Q: The target is an EPS-associated transcriptional regulator of the MarR family, from Sphingomonadales.

Target sequence: MVSDKIAQQRDDVHFRVLRLLEARPDASQREIAEELGVSLGAINFCVKALIDKGHIKLANFKASKNKLGYVYVLTPEGIGHRAQLAAGFIKRKMAEFEAIQAELEQLRGEFDEDQAGLARE

Starting minibinder: MSLFDLYDDLKRAFEGARRAGPDDFDAEEIDVVEERFRALGEAIEDGDLDQALADFFLLADPLEDDFDSEEMRNVLRRVYRRLGAEDDQ

The two are predicted to dock like this:
Amino acid sequence: MVSDKIAQQRDDVHFRVLRLLEARPDASQREIAEELGVSLGAINFCVKALIDKGHIKLANFKASKNKLGYVYVLTPEGIGHRAQLAAGFIKRKMAEFEAIQAELEQLRGEFDEDQAGLARE
Amino acid sequence: MSLFDLYDDLKRAFEGARRAGPDDFDAEEIDVVEERFRALGEAIEDGDLDQALADFFLLADPLEDDFDSEEMRNVLRRVYRRLGAEDDQ
Repeated sequence: MVSDKIAQQRDDVHFRVLRLLEARPDASQREIAEELGVSLGAINFCVKALIDKGHIKLANFKASKNKLGYVYVLTPEGIGHRAQLAAGFIKRKMAEFEAIQAELEQLRGEFDEDQAGLARE
Repeated sequence: MSLFDLYDDLKRAFEGARRAGPDDFDAEEIDVVEERFRALGEAIEDGDLDQALADFFLLADPLEDDFDSEEMRNVLRRVYRRLGAEDDQ
């Protein structure tokens, strides 16, 4: 259903954001958007949702490159949520990989048949 | 100085940065910033300081990256101090 795909896409963005922030808590929203290949609006909305759910919080960090000195820190709930999302993310990426493989195998066969036809001429 | 005064100062700093000449913003970034201003204003009107702080940081992030100026930095610090001092508990 369309709503299931939207929820899965949202979960995948949430997973990638949580994973990125765990490694780089001082990443800006623009840096996150650029690294993940999604829009700034999607990241802004995602970060708000994660804050509202208590998965990340703002914390003081005077070494932050952010001029206000705040960073995005995963809470224990956020670490747990990232782990829960990981299995679904991996499953969906494996399915994408398998679909790409099948399509490329089909196209390669079509190309080989076309070349065989050209060679007879 | 009230939160509403500071909010208005922040809006003026944003509008000034938009008018200052060529910039690298796209329409989506402007829409994001304007939505966060609307949300921040509502949180301030409602007296919901936790919501205001969250909306402020969601707004300040793109403002620092893409609308940076001496005026913007000064206003952002003033808003942060007002909200942070009340919500840093």

A: Every structure and binding outcome here is a computed prediction, not a measurement.

Q: If the binder carries D to N at position 61 and P to I at position 62, does binding get stronger?

A: No, it is predicted to weaken. Binder D61 sits against target S28 and Q29 and hydrogen-bonds to Y72 and the Q29 backbone, while binder P62 only grazes Q29. The variant has no reliable modelled pose, so contacts cannot explain the loss. The starting design remains the running best.

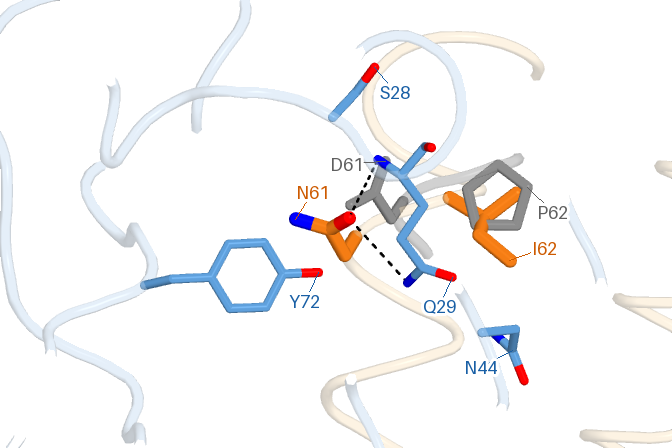
D to N at position 61 and P to I at position 62, with old side chains gray, new ones orange, and target S28, Q29, N44 and Y72 blue. Throughout, dashed lines are the polar contacts of just the one model drawn; the description keeps to bonds found in a majority of the models.

Q: Is R to E at position 36 with E to A at position 64 likely to gain or lose affinity?

A: It is predicted to lose affinity. Binder E36 keeps the hydrogen bond to target N44 and turns a like-charge pairing with K48 into a salt bridge. But binder A64 gives up the glutamate's hold on target K67 and L68, and binder D68 and R73 also leave K67. Losses along that target loop may outweigh the new bridge.

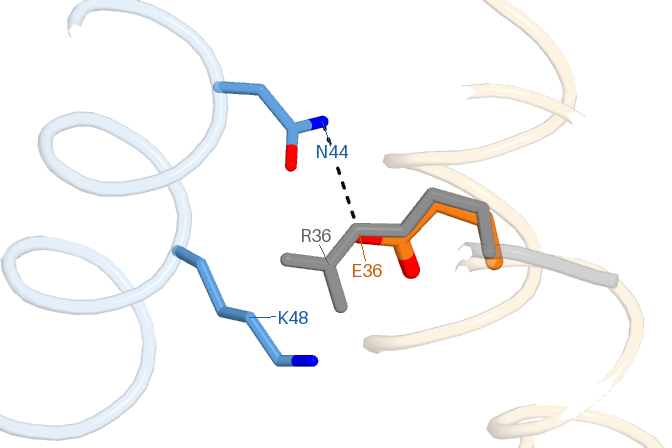
R to E at position 36, beside target N44 and K48.

Q: Up, down or flat: binding after F to W at position 57 and D to E at position 66?

A: Down, in the prediction. Binder E66 keeps the salt bridge to target R30. The larger ring at 57 stays on target L58 and Y70 but trades L68 for K67 and Y72, while binder F56, D68 and R73 lose their target loop contacts. Tryptophan may be too bulky here.

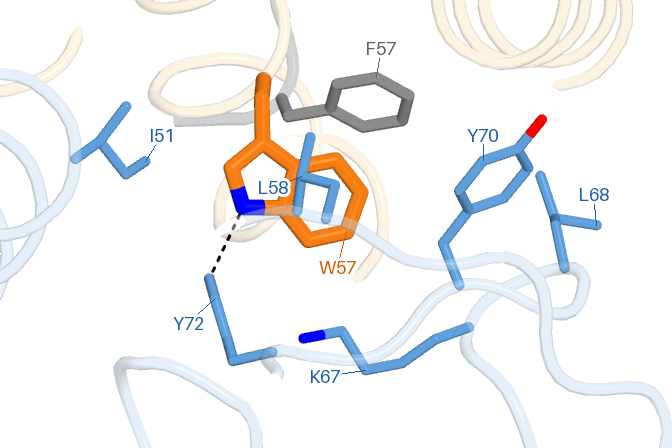
F to W at position 57, among target L58, K67, L68, Y70 and Y72.

Q: Would Q to I at position 51 and L to K at position 76 make the binder better?

A: Probably not; the prediction looks worse. Binder Q51 only brushes target K48, and binder L76 target L68. The variant cannot be placed with confidence, so the cause is unclear.

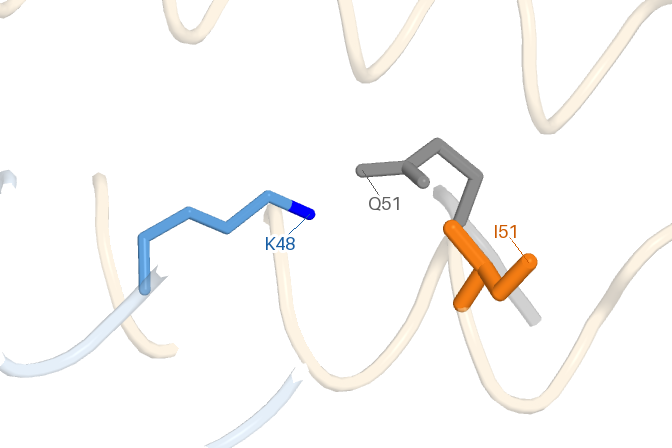
Q to I at position 51, near target K48.

Q: What is the expected affinity change for D to N at position 61 with Y to F at position 80?

A: A decrease is expected. Binder N61 keeps the aspartate's contacts and adds a hydrogen bond to target Y70. Binder F80, lacking the hydroxyl, loses hydrogen bonds to target N60 and Y70, and also leaves L68. Either those losses or the missing charge at 61 could be responsible.

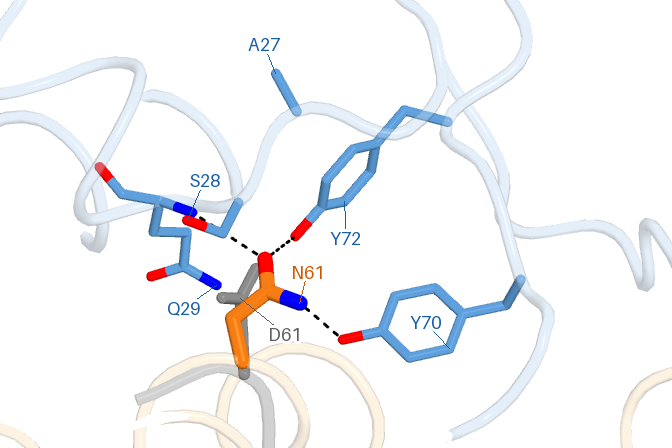
D to N at position 61, with target S28, Q29, Y70 and Y72.

Q: Does P to I at position 62 with Y to F at position 80 disrupt association with the target?

A: No, association is predicted to improve, and both mutations enter the running best. Binder I62 rests against target Q29 and L40, where proline hardly reaches Q29, while binder F80 retains only target L68. Added hydrophobic contact at 62 plausibly helps, though neither mutation is isolated. Each loses when paired with N61, which casts suspicion on that asparagine.

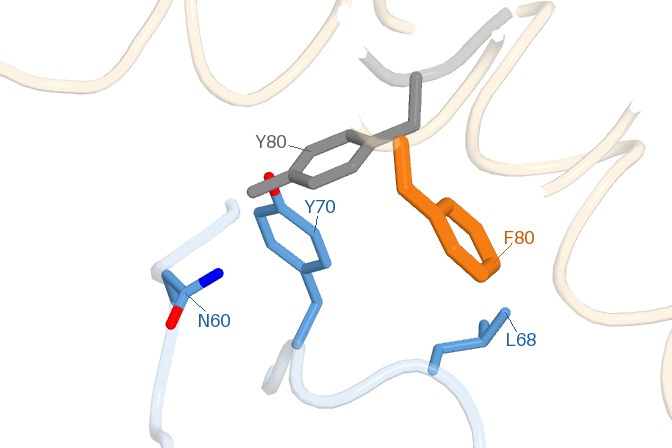
Y to F at position 80, beside target N60, L68 and Y70.

Q: If the binder carries D to R at position 55 and F to H at position 57, does it bind more strongly?

A: No, predicted binding weakens greatly. In the running best, binder D55 forms a salt bridge with target K48, and binder F57 lies against target L58, Y70 and Y72. No dependable pose emerges for the variant, so charge repulsion at 55 and a polar ring on a hydrophobic patch are only possible explanations.

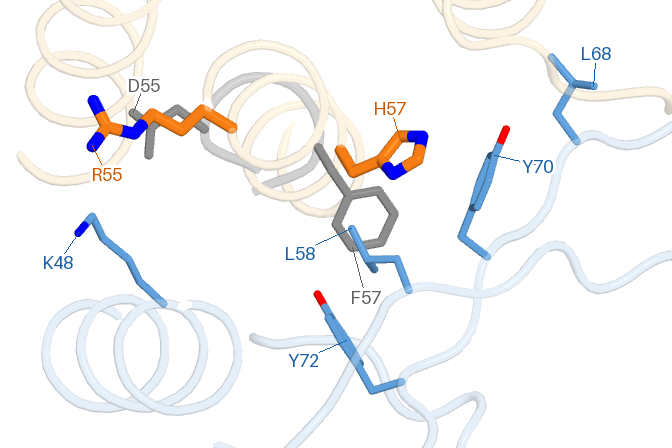
D to R at position 55 and F to H at position 57, with target K48, L58, Y70 and Y72.

Q: Is affinity likely to rise or fall with D to M at position 55 and L to F at position 83?

A: It is predicted to fall sharply. Binder M55 touches target K48 without the salt bridge, and binder F83 just reaches target Y70, where leucine has no steady contact. Other contacts appear, including a bridge from binder E64 to target K67, so the interface does not readily explain so large a drop.

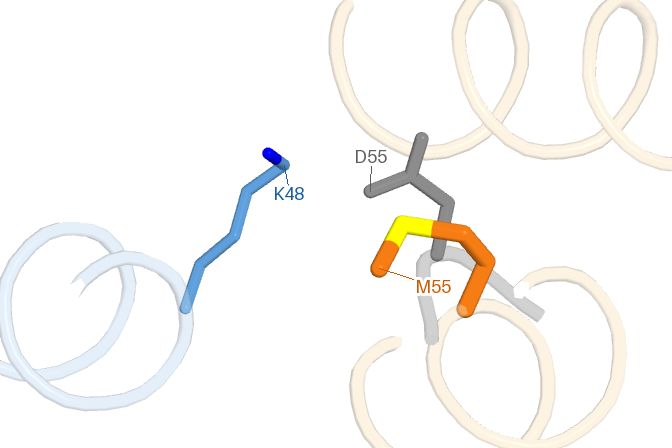
D to M at position 55, next to target K48.

Q: Up, down or flat after L to M at position 58 and F to L at position 80?

A: Flat, as modelled. Binder M58 keeps target V47 and K48 and adds N44 and I51, while binder L80 touches target Y70 as well as L68. The bridge from binder D55 to target K48 disappears. Broader contact brings no clear gain, and neither mutation is kept.

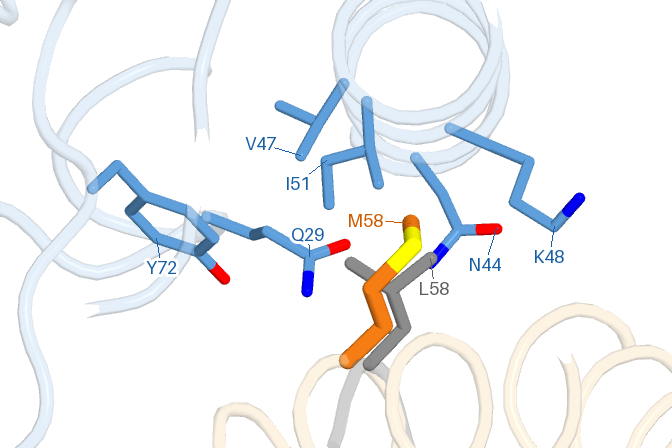
L to M at position 58, among target Q29, N44, V47, K48 and I51.

Q: Would D to L at position 26 and A to L at position 54 improve the binder?

A: Probably not; predicted binding looks unchanged. Binder position 26 has no steady target contact either way. Binder L54 meets target I51 more fully than alanine does, perhaps offset by binder E28 losing its hydrogen bond to target S39 and binder D55 its salt bridge. The running best stands.

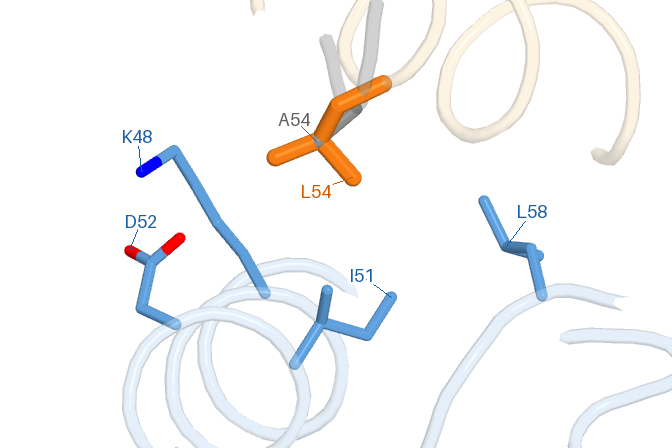
A to L at position 54, near target K48, I51, D52 and L58.

Q: What affinity change is expected from V to D at position 32 and D to L at position 65?

A: A large predicted decrease. Binder V32 leans on target N44, while binder D65 only skims target S28. Burying a charge at 32 could be costly, but the variant's placement is too uncertain to show that.

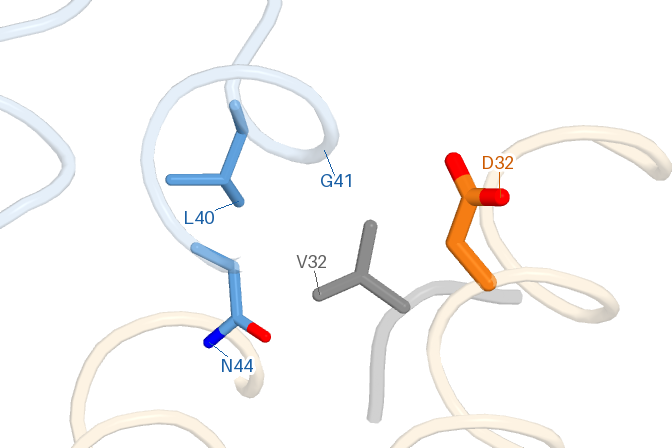
V to D at position 32, with the variant laid onto the earlier design's pose beside target L40, G41 and N44.

Q: Do E to D at position 28 and I to L at position 62 disrupt association?

A: No, modelled association is about the same, and neither is carried forward. The shorter binder D28 loses hydrogen bonds to target S39 and the G41 backbone. Binder L62 still covers target Q29 and L40, and its backbone gains a hydrogen bond to R30. The effects may cancel, or both may be small.

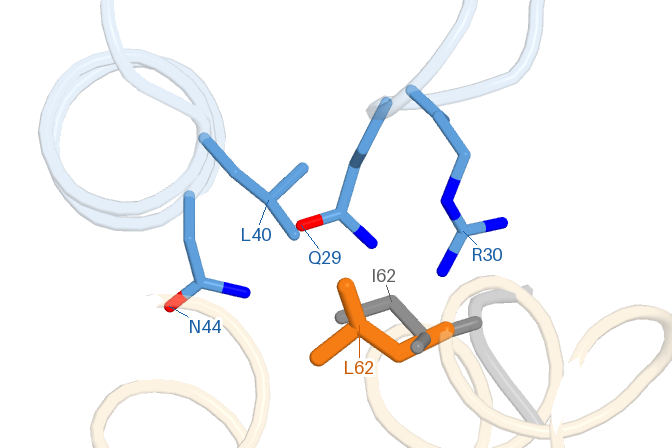
I to L at position 62, with target Q29, R30, L40 and N44.

Q: With A to V at position 60 and D to W at position 87, would binding get stronger?

A: No, it is expected to weaken instead. Binder position 60 only grazes target L68 with either side chain. Binder W87 reaches target L58, whereas the aspartate has no steady partner. These contacts do not account for the decline.

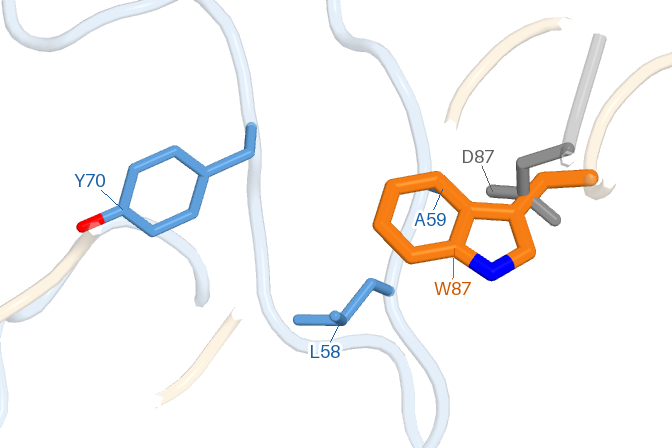
D to W at position 87, near target L58, A59 and Y70.

Q: Is the variant with F to W at position 57 and I to V at position 62 likely to gain or lose affinity?

A: A loss is predicted. Binder W57 keeps target L58 and Y70 but not Y72. The smaller binder V62 leaves target L40 and only brushes Q29 and N44, and binder D55 loses its bridge. Too much bulk at 57, too little at 62, or both could explain it.

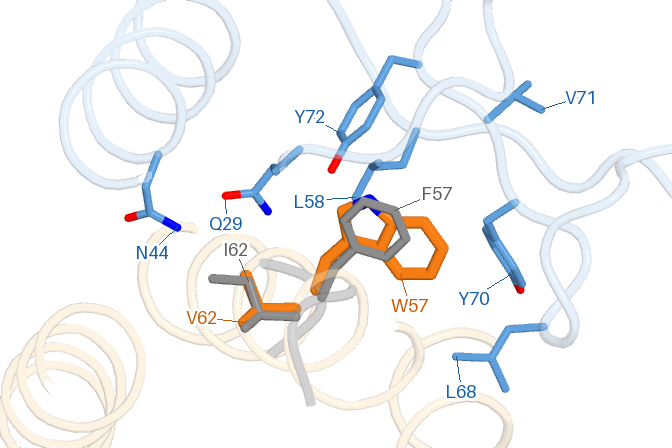
F to W at position 57 and I to V at position 62, with target Q29, N44, L58, Y70 and Y72.

Q: Up, down or flat: binding after F to A at position 57 and D to A at position 66?

A: Up, by prediction, and this variant becomes the running best. Binder A57 keeps only target L58, losing Y70 and Y72. Binder A66 gives up the salt bridge to target R30, and binder D55 its bridge to target K48. Lost contacts do not explain a gain; possibly a small residue at 57 lets the helix settle more comfortably, but the two mutations are not separated.

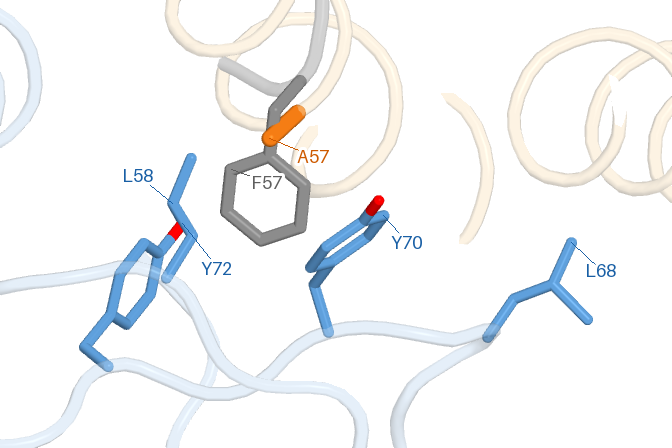
F to A at position 57, facing target L58, L68, Y70 and Y72.

Q: Would L to E at position 53 and A to I at position 54 make a better binder?

A: Probably, yes: predicted binding improves, and both join the running best. The old residues scarcely reach the target. Binder E53 now lies against target Y70 and hydrogen-bonds to it, while binder I54 nestles among target K48, I51 and L58. Binder F56 gains target L68 and Y70, and binder A57 gains Y70. A polar partner for the tyrosine and a branched side chain for the hydrophobic patch may both contribute.

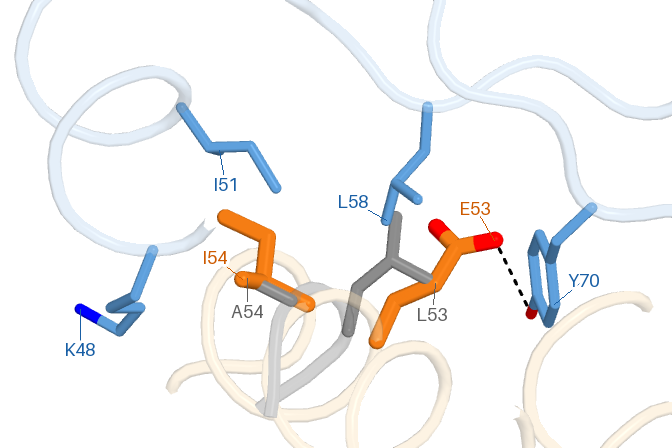
L to E at position 53 and A to I at position 54, with target K48, I51, L58 and Y70.

Q: What is the expected affinity change for D to L at position 61 and I to M at position 62?

A: A steep decrease is expected. Binder L61 touches target Y70 and Y72, but its side chain cannot make the aspartate's hydrogen bonds to Q29 and Y72. Binder M62 keeps target Q29 but loses L40. Binder E53 also leaves target Y70, and binder I54 leaves target L58. Removing the polar anchor at 61 is a plausible cause, though methionine may share the blame.

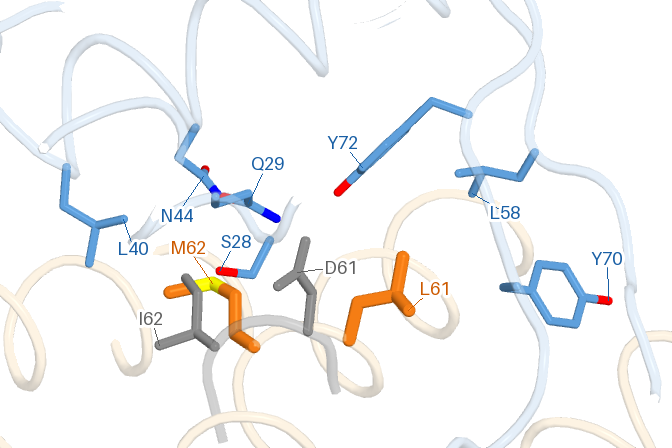
D to L at position 61 and I to M at position 62, among target S28, Q29, L40, Y70 and Y72.

Q: Do R to Q at position 36 and A to P at position 60 disrupt association?

A: Yes, severely, in the prediction. Binder Q36 hydrogen-bonds to target K48 but loses the arginine's hold on N44. Binder P60 grazes target L68 just as alanine does, yet proline lacks the backbone hydrogen a helix relies on. Distortion of that helix could explain why binder E53 leaves target Y70 and binder I54 leaves target K48.

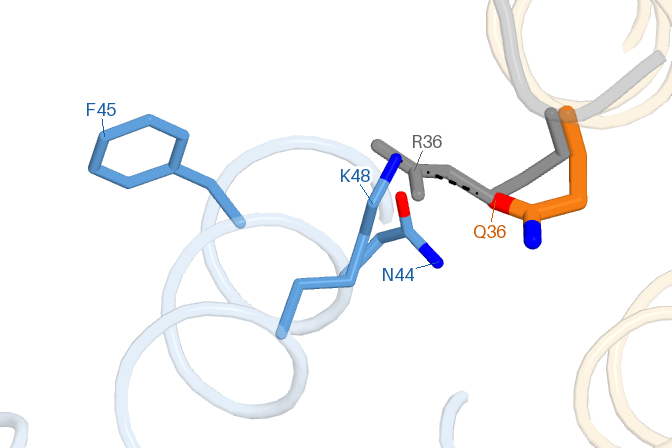
R to Q at position 36, beside target N44, F45 and K48.

Q: Which design is best overall?

A: The one carrying L to E at position 53, A to I at position 54, F to A at position 57, P to I at position 62, D to A at position 66 and Y to F at position 80. Its predicted binding is far better than the starting design's, and its interface is modelled with confidence.

Its sequence: MSLFDLYDDLKRAFEGARRAGPDDFDAEEIDVVEERFRALGEAIEDGDLDQAEIDFALLADILEDAFDSEEMRNVLRRVFRRLGAEDDQ

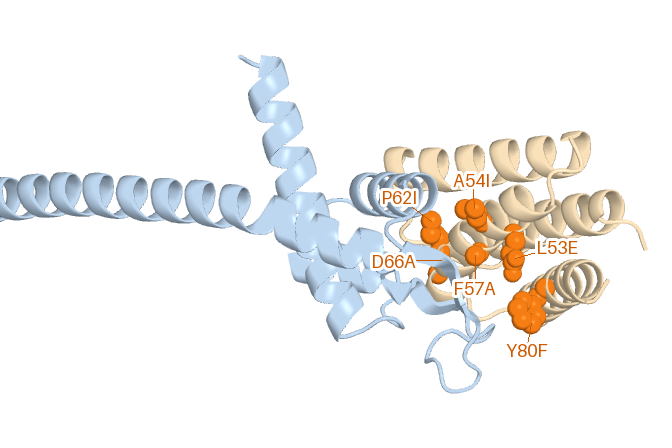
The whole final complex, with the target pale blue, the binder pale orange and side chains that differ from the start as orange spheres.

Q: What does this target want from a binder?

A: The predictions favor an interface built on the binder's third helix, though paired mutations make each preference an inference. They favor aspartate at 61, hydrogen-bonding to target Q29 and Y72, and isoleucine or perhaps leucine at 62, reaching target L40. Glutamate at 53 suits target Y70, isoleucine at 54 covers target I51 and L58, and a small alanine fits at 57. Leucine or methionine at binder position 58 covers target V47 and K48.

Around that core, binder F56, E64 and F80 hold the region around target L68. From the second helix, binder V32 and R36 meet target N44, and binder E29 pairs with target R30. Salt bridges from binder positions 55 and 66 appear dispensable.

The predictions argue against replacing binder D61, putting tryptophan or histidine at 57, or shrinking 62 to valine. They also disfavor variants with a charge at 32, alanine at 64 or proline at 60, and those with arginine or methionine at 55. Extra contacts alone are a poor guide to predicted binding here.